Target, Asp-hemolysin from Aspergillus: MAYENWISVHITNHTRDKIVKVQNAEVSWGKFYKTGDKDHEISAANVNETTVAIGGSADVSSCGRQDSPSGATGSIELWDNENKICKIVWDCPWGSQPNKFAVVDPHEDYWVQYDGWNRDGAGIGTVNVGIGFHG

Starting design, a 75-residue helical minibinder: MLTEAQFDELLRLVDTATTPRQLEAAFIRFRRAMGDPEVRRELPELFRDASRAEYAALFRDFLERVRRRERRRRQ

Backbone model:
């Protein structure tokens, strides 16, 4: 009944002078939704319009489909202009299989920190992802 | 109630699906067409302990079981 399988990626931009953008958003199972309203599906194109202002934050959220064994599986990339900062991947399966969350291929000039995700349980939860620049 | 033609199309979608998106589309079509909410809710429970690699085979088997139930009801 409820959208038990879900993730919200809460992205905070700790850089001093870089605007962070979401690109290449993808879901293979489930959907993206407007944060706070799982009934409100949004497209990958809408997600790719997300920007994270200097010192600001933004959310990208995904969940399963109602009455379907979809769970939520997908990815987004975070970019600083022409520099790919990292790829964020998640898998929140239907049923009893464990959740997965990872930050993939982080760029050496940036730091990426995250916490708050659940390996076990129906939802991954809200994952706090912090981005900074070493330089 | 699903017709024989609707079952044929769903089975075709499952048999030709090569991506998760294509398989999910078949789930959505089934949910949209199946009027019995109990049957509709049976599908996700089928996958409770399954890996995603097993989904197509399980859904296919489920569709055949539902088809057999529908045929008996039409007697």
């Amino acid at each position: 009944m409820a959208y038990e399988n879900w993730i919200s990626v809460h992205i905070t931009n700790h850089t001093r002078d870089k605007i962070v953008k979401v690109q290449n958003a993808e879901v293979s199972w489930g959907k993206f939704y407007k944060t706070g309203d799982k009934d409100h599906e949004i497209s990958a194109a809408n997600v790719n319009e997300t920007t994270v202002a200097i010192g600001g934050s933004a959310d990208v959220s995904s969940c399963g489909r109602q009455d379907s064994p979809s769970g939520a599986t997908g990815s987004i990339e975070l970019w600083d202009n022409e520099n790919k900062i990292c790829k964020i991947v998640w898998d929140c399966p239907w049923g009893s299989q464990p959740n997965k969350f990872a930050v993939v291929d982080p760029h050496e000039d940036y730091w990426v920190q995250y916490d708050g995700w659940n390996r076990d349980g129906a939802g991954i939860g809200t994952v706090n992802v912090g981005i900074g620049f070493h330089g | 109630m699903l017709t024989e033609a609707q079952f044929d199309e769903l089975l075709r979608l499952v048999d030709t699906a090569t991506t998760p998106r294509q398989l999910e589309a078949a789930f959505i079509r089934f949910r949209r067409a199946m009027g019995d909410p109990e049957v509709r809710r049976e599908l996700p429970e089928l996958f409770r302990d399954a890996s995603r690699a097993e989904y197509a085979a399980l859904f296919r088997d489920f569709l055949e079981r539902v088809r057999r139930r529908e045929r008996r009801r039409r007697q």

The site on the target combines strands, which carry Ser28, Trp29, Thr73 and Asp91, with loops running from Arg65 to Gly71 and from Pro93 to Gln97. The binder's second helix lies against Trp29 and the Arg65 loop, while its third and fourth helices and the loop between them reach toward the target's Pro93, Trp94 and Ser96.

All structures and changes in binding described here are computed predictions, not measurements. Each candidate is made from, and compared with, the best design so far, called the parent sequence.

The first candidate carries R21G, in the second helix, and is predicted to be destabilizing for binding. The binder's Arg21 sits near the target's Arg65, so removing it might seem to relieve repulsion between like charges, yet the glycine version cannot be placed reliably on the target. Glycine's flexibility may weaken the helix by more than the charge relief is worth.

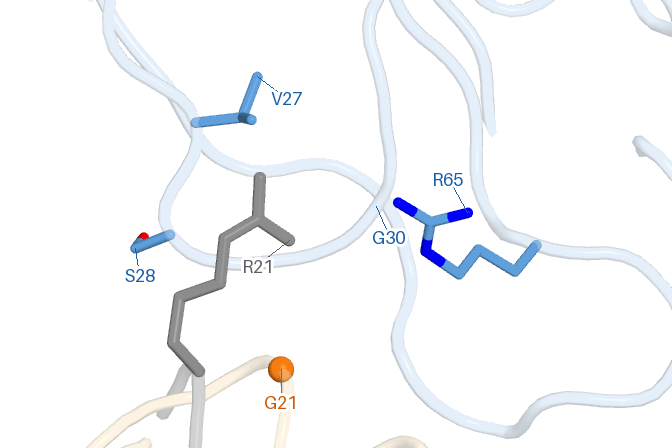
R21G, with the old side chain in gray, the new residue in orange and the target's Val27, Ser28, Gly30 and Arg65 in blue. In every panel, a dashed line is a polar contact in that particular model; only those that persist from model to model count as bonds in the text.

With P20V, the binder is predicted to underperform the parent sequence by a wide margin. Pro20, in the second helix, rests against the target's Ser28 and Trp29, and with valine no dependable binding mode emerges. Valine is also small and nonpolar, so the loss probably concerns the shape of the proline ring or its restraint on the backbone.

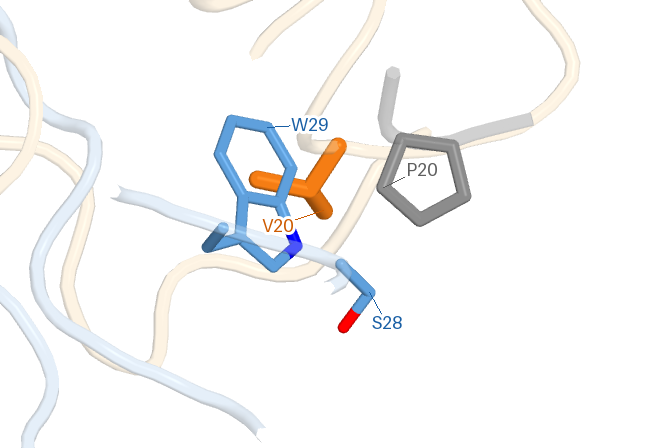
P20V, laid onto the earlier design's pose, beside the target's Ser28 and Trp29.

Y55H, in the fourth helix, is expected to make the binder hold the target more loosely. Tyr55 lies against the target's Trp29, whereas the histidine candidate has no clear placement. A smaller, more polar ring may be a poorer partner for the indole of tryptophan.

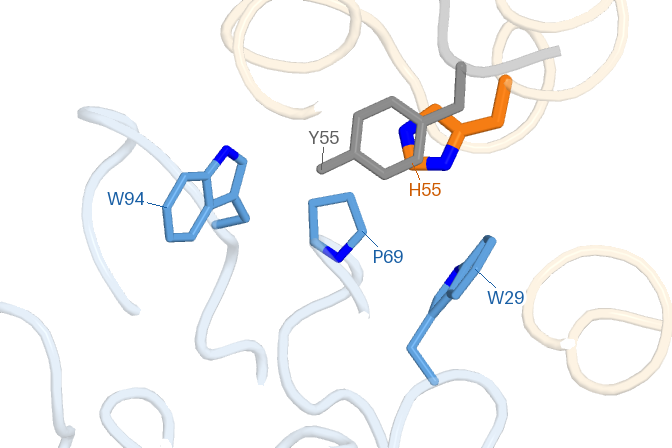
Y55H near the target's Trp29, Pro69 and Trp94.

R52W, in the same helix, is computed to destabilize binding. Arg52 lies against the target's Trp29 and Pro93, hydrogen bonds to Thr73 and the backbone of Ser70, and forms a salt bridge with Asp91. Tryptophan offers surface for packing but cannot reproduce that charged network, which may be why the modelled complex becomes uncertain.

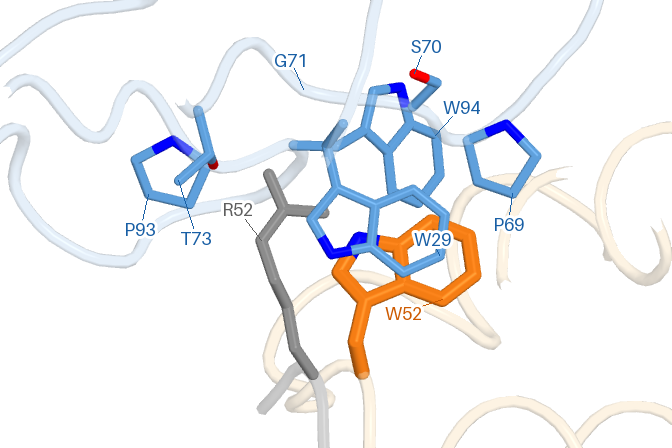
R52W among target residues including Trp29, Ser70, Thr73 and Pro93.

The E24L candidate underperforms the parent sequence in the prediction. From the second helix, Glu24 touches the target's Trp29, pairs with the charge of Arg65 and hydrogen bonds to the backbone of Gly30. With leucine the binder finds no settled position, suggesting that nonpolar contact cannot replace what the carboxylate provides.

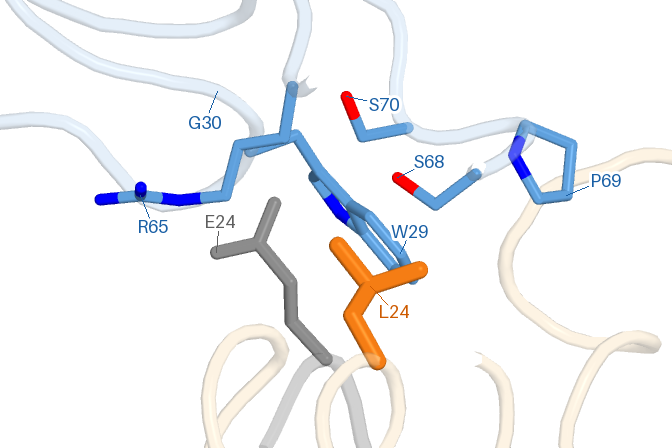
E24L with the target's Trp29, Gly30, Arg65 and Ser70.

With P44F, in the third helix, the binder is predicted to bind the target much more tightly. Pro44 touches the target's Trp94 and hydrogen bonds to it through the backbone. Phe44 keeps those interactions and also reaches the target's Asp67, Ser68 and Pro69, so the larger ring plausibly helps by bridging the loops of the site. This candidate becomes the parent sequence.

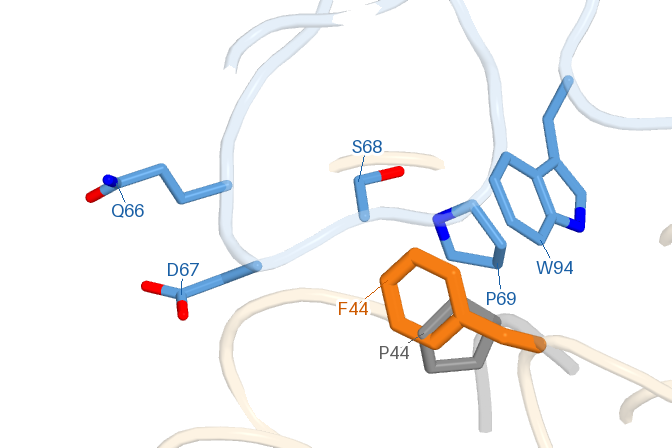
P44F beside the target's Asp67, Ser68, Pro69 and Trp94.

R52M is modelled as strongly destabilizing for binding. Methionine resembles the flexible stem of arginine but has no charged tip for the target's Asp91 and no donor for Ser70 or Thr73. The binder's placement becomes unreliable, as with tryptophan, which points to lost polar chemistry more than to excess bulk.

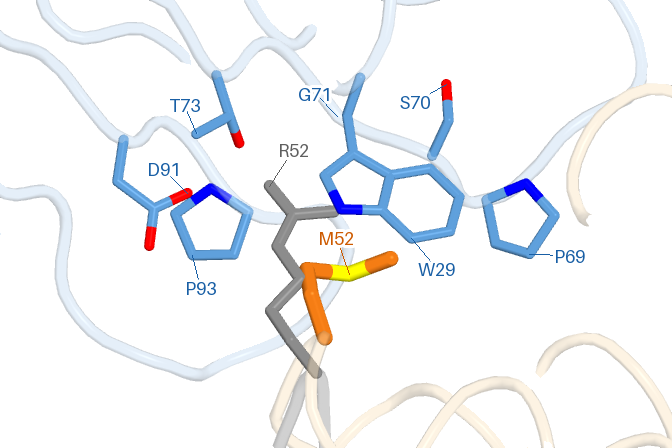
R52M with the target's Trp29, Ser70, Thr73, Asp91 and Pro93.

R40E, in the third helix, leaves the binder far behind the parent sequence in the prediction. Neither arginine nor glutamate at this position makes a lasting contact with the target, although the binder's Leu43 loses its contact with the target's Pro69. The charge reversal may shift the helix, but direct contacts do not explain so large a loss.

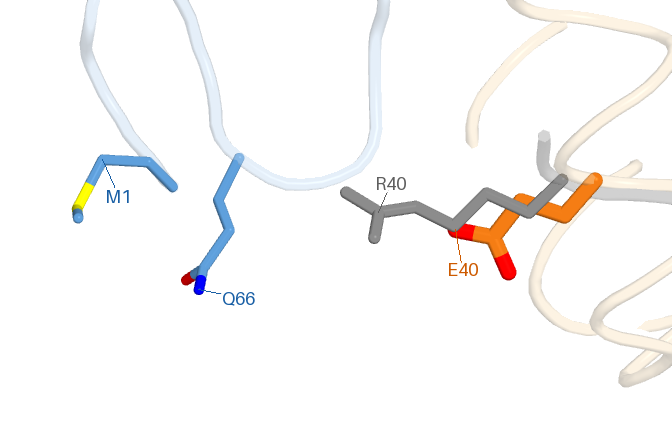
R40E with the target's Met1 and Gln66.

With I28L, in the second helix, predicted binding is much looser. Ile28 only grazes the target's Arg65 and Ser68, while Leu28 settles against Arg65, and the binder's Leu43 again parts from the target's Pro69. The different branching may improve one local fit at the expense of how the whole binder sits.

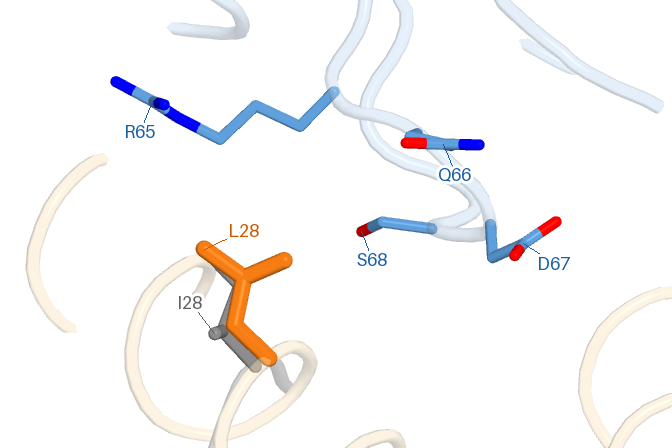
I28L beside the target's Arg65, Gln66, Asp67 and Ser68.

The next candidate combines F44P and S51P, which together are predicted to be strongly stabilizing for binding. The restored Pro44 touches the target's Met1 and Trp94, giving up the phenylalanine's wider reach and the backbone hydrogen bond. Position 51, in the loop before the fourth helix, has no stable target contact as either serine or proline. Elsewhere, the binder's Ile28, Leu43 and Tyr55 gain contacts with the target's Ser68, Met1 and Pro69, respectively. Its Leu23 and Phe27 ease away from the target's Trp29, and its Arg31 loses a salt bridge to Asp67.

Both changes are carried forward, leaving a parent sequence that differs from the start only by S51P. That comparison credits Pro51 with the gain over the start, perhaps because it stiffens the loop leading into Arg52. Whether the reversion itself helps is unknown, since Phe44 is not tested alongside Pro51.

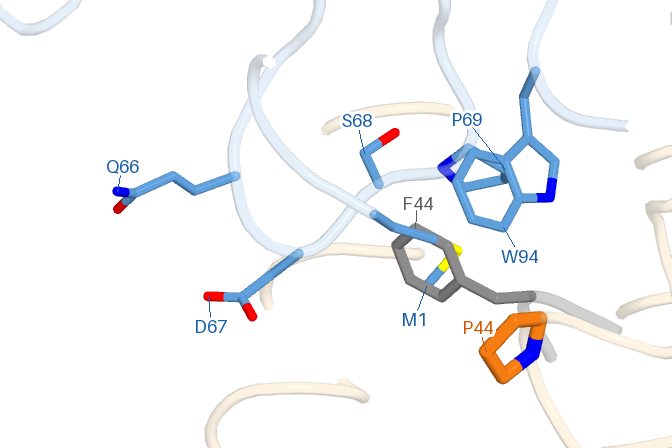
F44P with the target's Met1, Asp67, Ser68, Pro69 and Trp94.

With R52K, the binder is computed to underperform the new parent sequence by a large margin. Lysine retains the contact with the target's Trp29, the hydrogen bonds to Ser70 and Thr73 and the salt bridge with Asp91, but misses Pro93. The binder's Leu43 and Tyr55 also lose the target's Met1 and Pro69, though its Arg31 regains the salt bridge to Asp67. Charge alone appears insufficient, and arginine's broad, flat guanidinium group may matter for the fit.

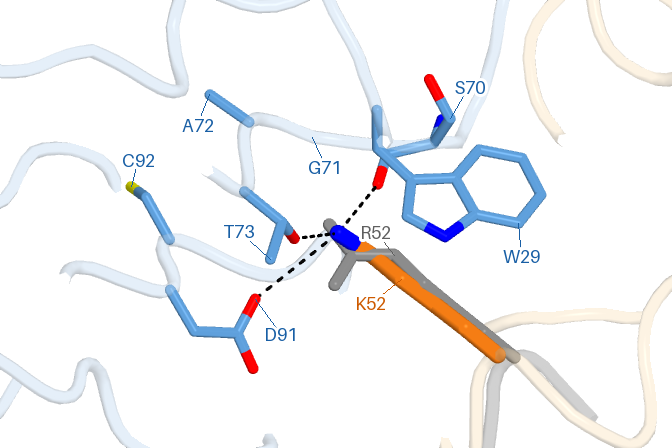
R52K among the target's Trp29, Ser70, Thr73 and Asp91.

Pairing L23I with R52K gives much looser predicted binding. Ile23, in the second helix, presses on the target's Trp29 where Leu23 only brushes it, and the binder's Tyr55 picks up the target's Ser70. Lys52 behaves as before, however, and the same contacts with the target's Pro93, Met1 and Pro69 disappear. The added packing evidently does not rescue the lysine candidate.

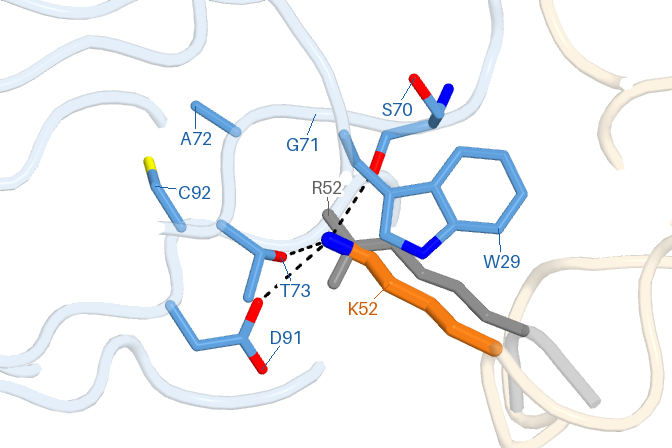
R52K in the candidate that also carries L23I, with the target's Trp29, Ser70, Thr73 and Asp91.

E24Y is predicted to destabilize binding severely. In this parent sequence, Glu24 touches and hydrogen bonds to the target's Ser70, besides engaging Trp29, Gly30 and Arg65. Tyrosine yields no trustworthy arrangement of the complex, and its neutral hydroxyl on a bulky ring is probably a poor substitute for a carboxylate.

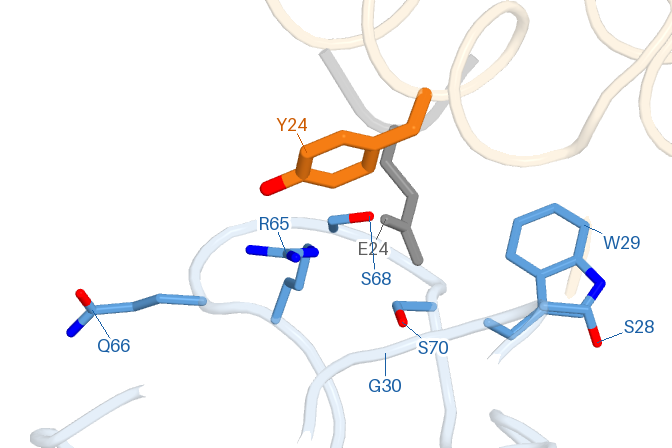
E24Y near the target's Trp29, Gly30, Arg65 and Ser70.

With R31T and D49T together, the modelled binder falls far short of the parent sequence. Thr31, in the second helix, keeps arginine's contact with the target's Asp67 and adds a hydrogen bond to its backbone. In the binder's loop, Thr49 trades aspartate's hydrogen bond to the target's Ser96 for a backbone hydrogen bond to Gln97. The binder's Leu43 also loses the target's Met1. The new hydrogen bonds do not appear to cover the cost, and neither change can be blamed alone.

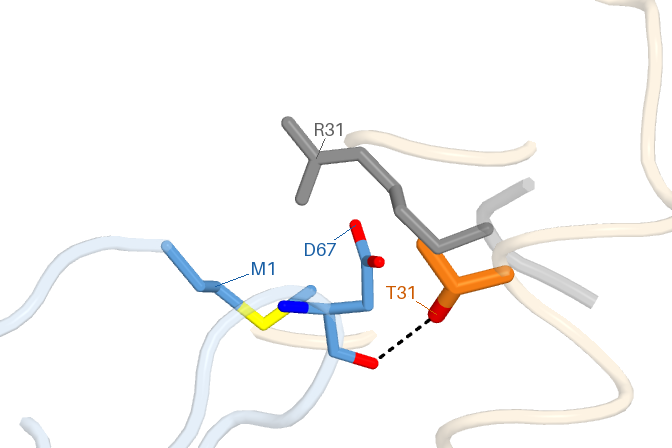
R31T beside the target's Met1 and Asp67.

F27D, in the second helix, is expected to loosen binding greatly. Phe27 covers the target's Ser68 and Pro69, and with aspartate the binder has no well-defined position. Aromatic rings stack well on proline, whereas a short, charged side chain would likely lose that surface and be costly to bury.

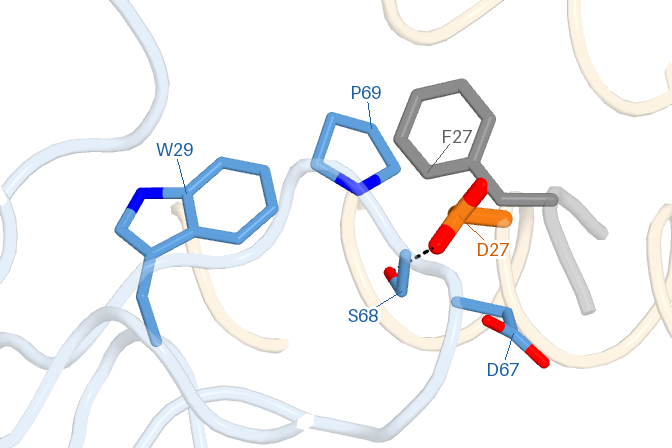
F27D with the target's Trp29, Asp67, Ser68 and Pro69.

E24F is computed to be strongly destabilizing for binding. Phenylalanine can supply neither glutamate's salt bridge to the target's Arg65 nor its hydrogen bonds to Gly30 and Ser70, and the docking is uncertain. Taken with leucine and tyrosine, this suggests that the position needs polar complementarity despite the nearby tryptophan.

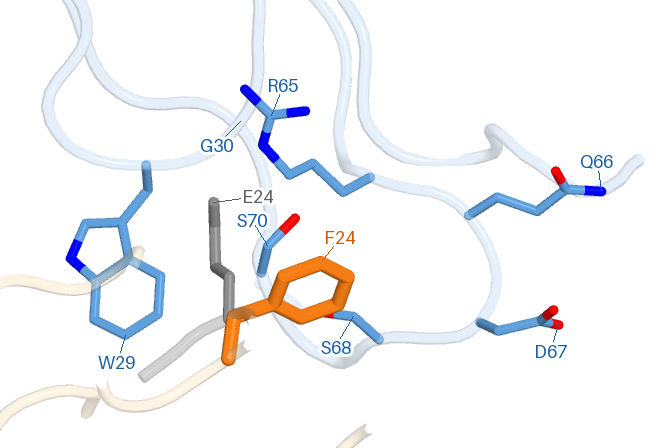
E24F near the target's Trp29, Gly30, Arg65 and Ser70.

The F27N candidate is predicted to underperform the parent sequence badly. Asparagine removes the ring that lies over the target's Ser68 and Pro69, and again no convincing complex results. Because this neutral replacement also fares poorly, lost nonpolar surface is a likelier shared explanation than aspartate's charge.

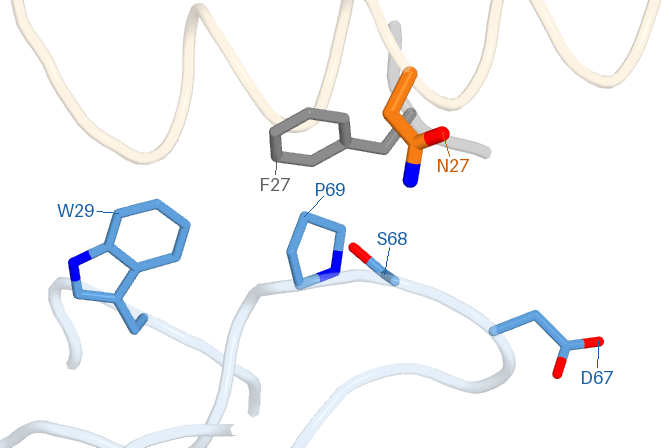
F27N with the target's Trp29, Asp67, Ser68 and Pro69.

With D49E, the binder is expected to bind about as well as the parent sequence, which is retained. Asp49 hydrogen bonds to the target's Ser96, while the longer Glu49 merely skims Ser96 and Gln97. That hydrogen bond seems to contribute little, at least while the negative charge is preserved.

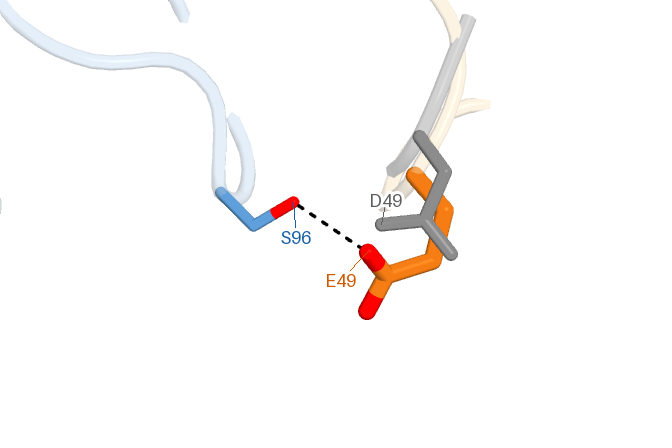
D49E beside the target's Ser96.

L43F, in the third helix, is predicted to be stabilizing for binding. Leu43 touches the target's Met1, and Phe43 holds that contact while extending to Pro69. The binder's Arg31 also gains a contact with the target's Met1 and recovers its salt bridge with Asp67. The larger ring plausibly fills the space between methionine and proline more completely, and the change is kept.

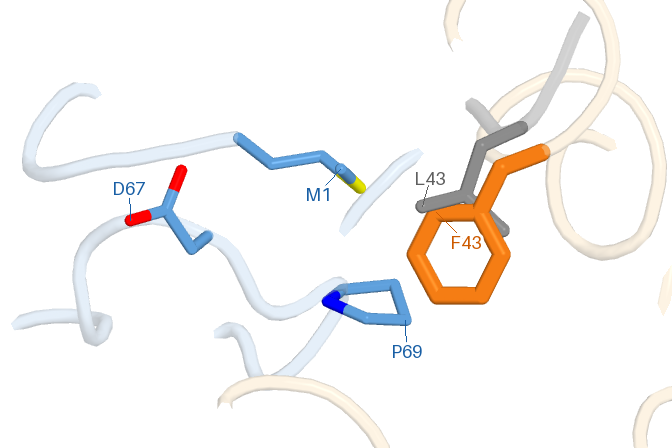
L43F with the target's Met1, Asp67 and Pro69.

The best design overall carries L43F and S51P, has a confidently modelled interface and is predicted to bind far better than the start.

Final sequence: MLTEAQFDELLRLVDTATTPRQLEAAFIRFRRAMGDPEVRREFPELFRDAPRAEYAALFRDFLERVRRRERRRRQ

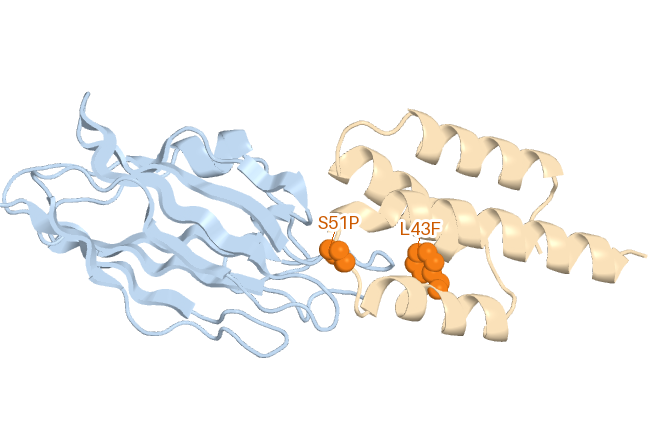
The whole final complex, with the target in pale blue, the binder in pale orange and the changed side chains, Phe43 and Pro51, as orange spheres.

For this target, the predictions favor charged anchors surrounded by ring-shaped side chains. The binder's Glu24 supplies a carboxylate to the target's Arg65, Gly30 and Ser70, and its Arg52 supplies a guanidinium group to the target's Asp91, Thr73 and Ser70. Around them, the binder's Pro20 and Tyr55 cover the target's Trp29, while its Phe27, Phe43 and Tyr55 gather around Pro69, together with the untested Phe47. Proline is favored at binder position 51 even without a steady target contact. Phenylalanine at 44 helps in the Ser51 background, and position 49 accepts either acidic residue.

The predictions argue against nonpolar or aromatic replacements for the binder's Glu24, small polar residues at 27, and tryptophan, methionine or even lysine at 52. They also disfavor valine at 20, glycine at 21, leucine at 28, glutamate at 40, histidine at 55, and threonines at 31 and 49 together, so neither a conservative change nor a position outside the contact surface should be assumed safe.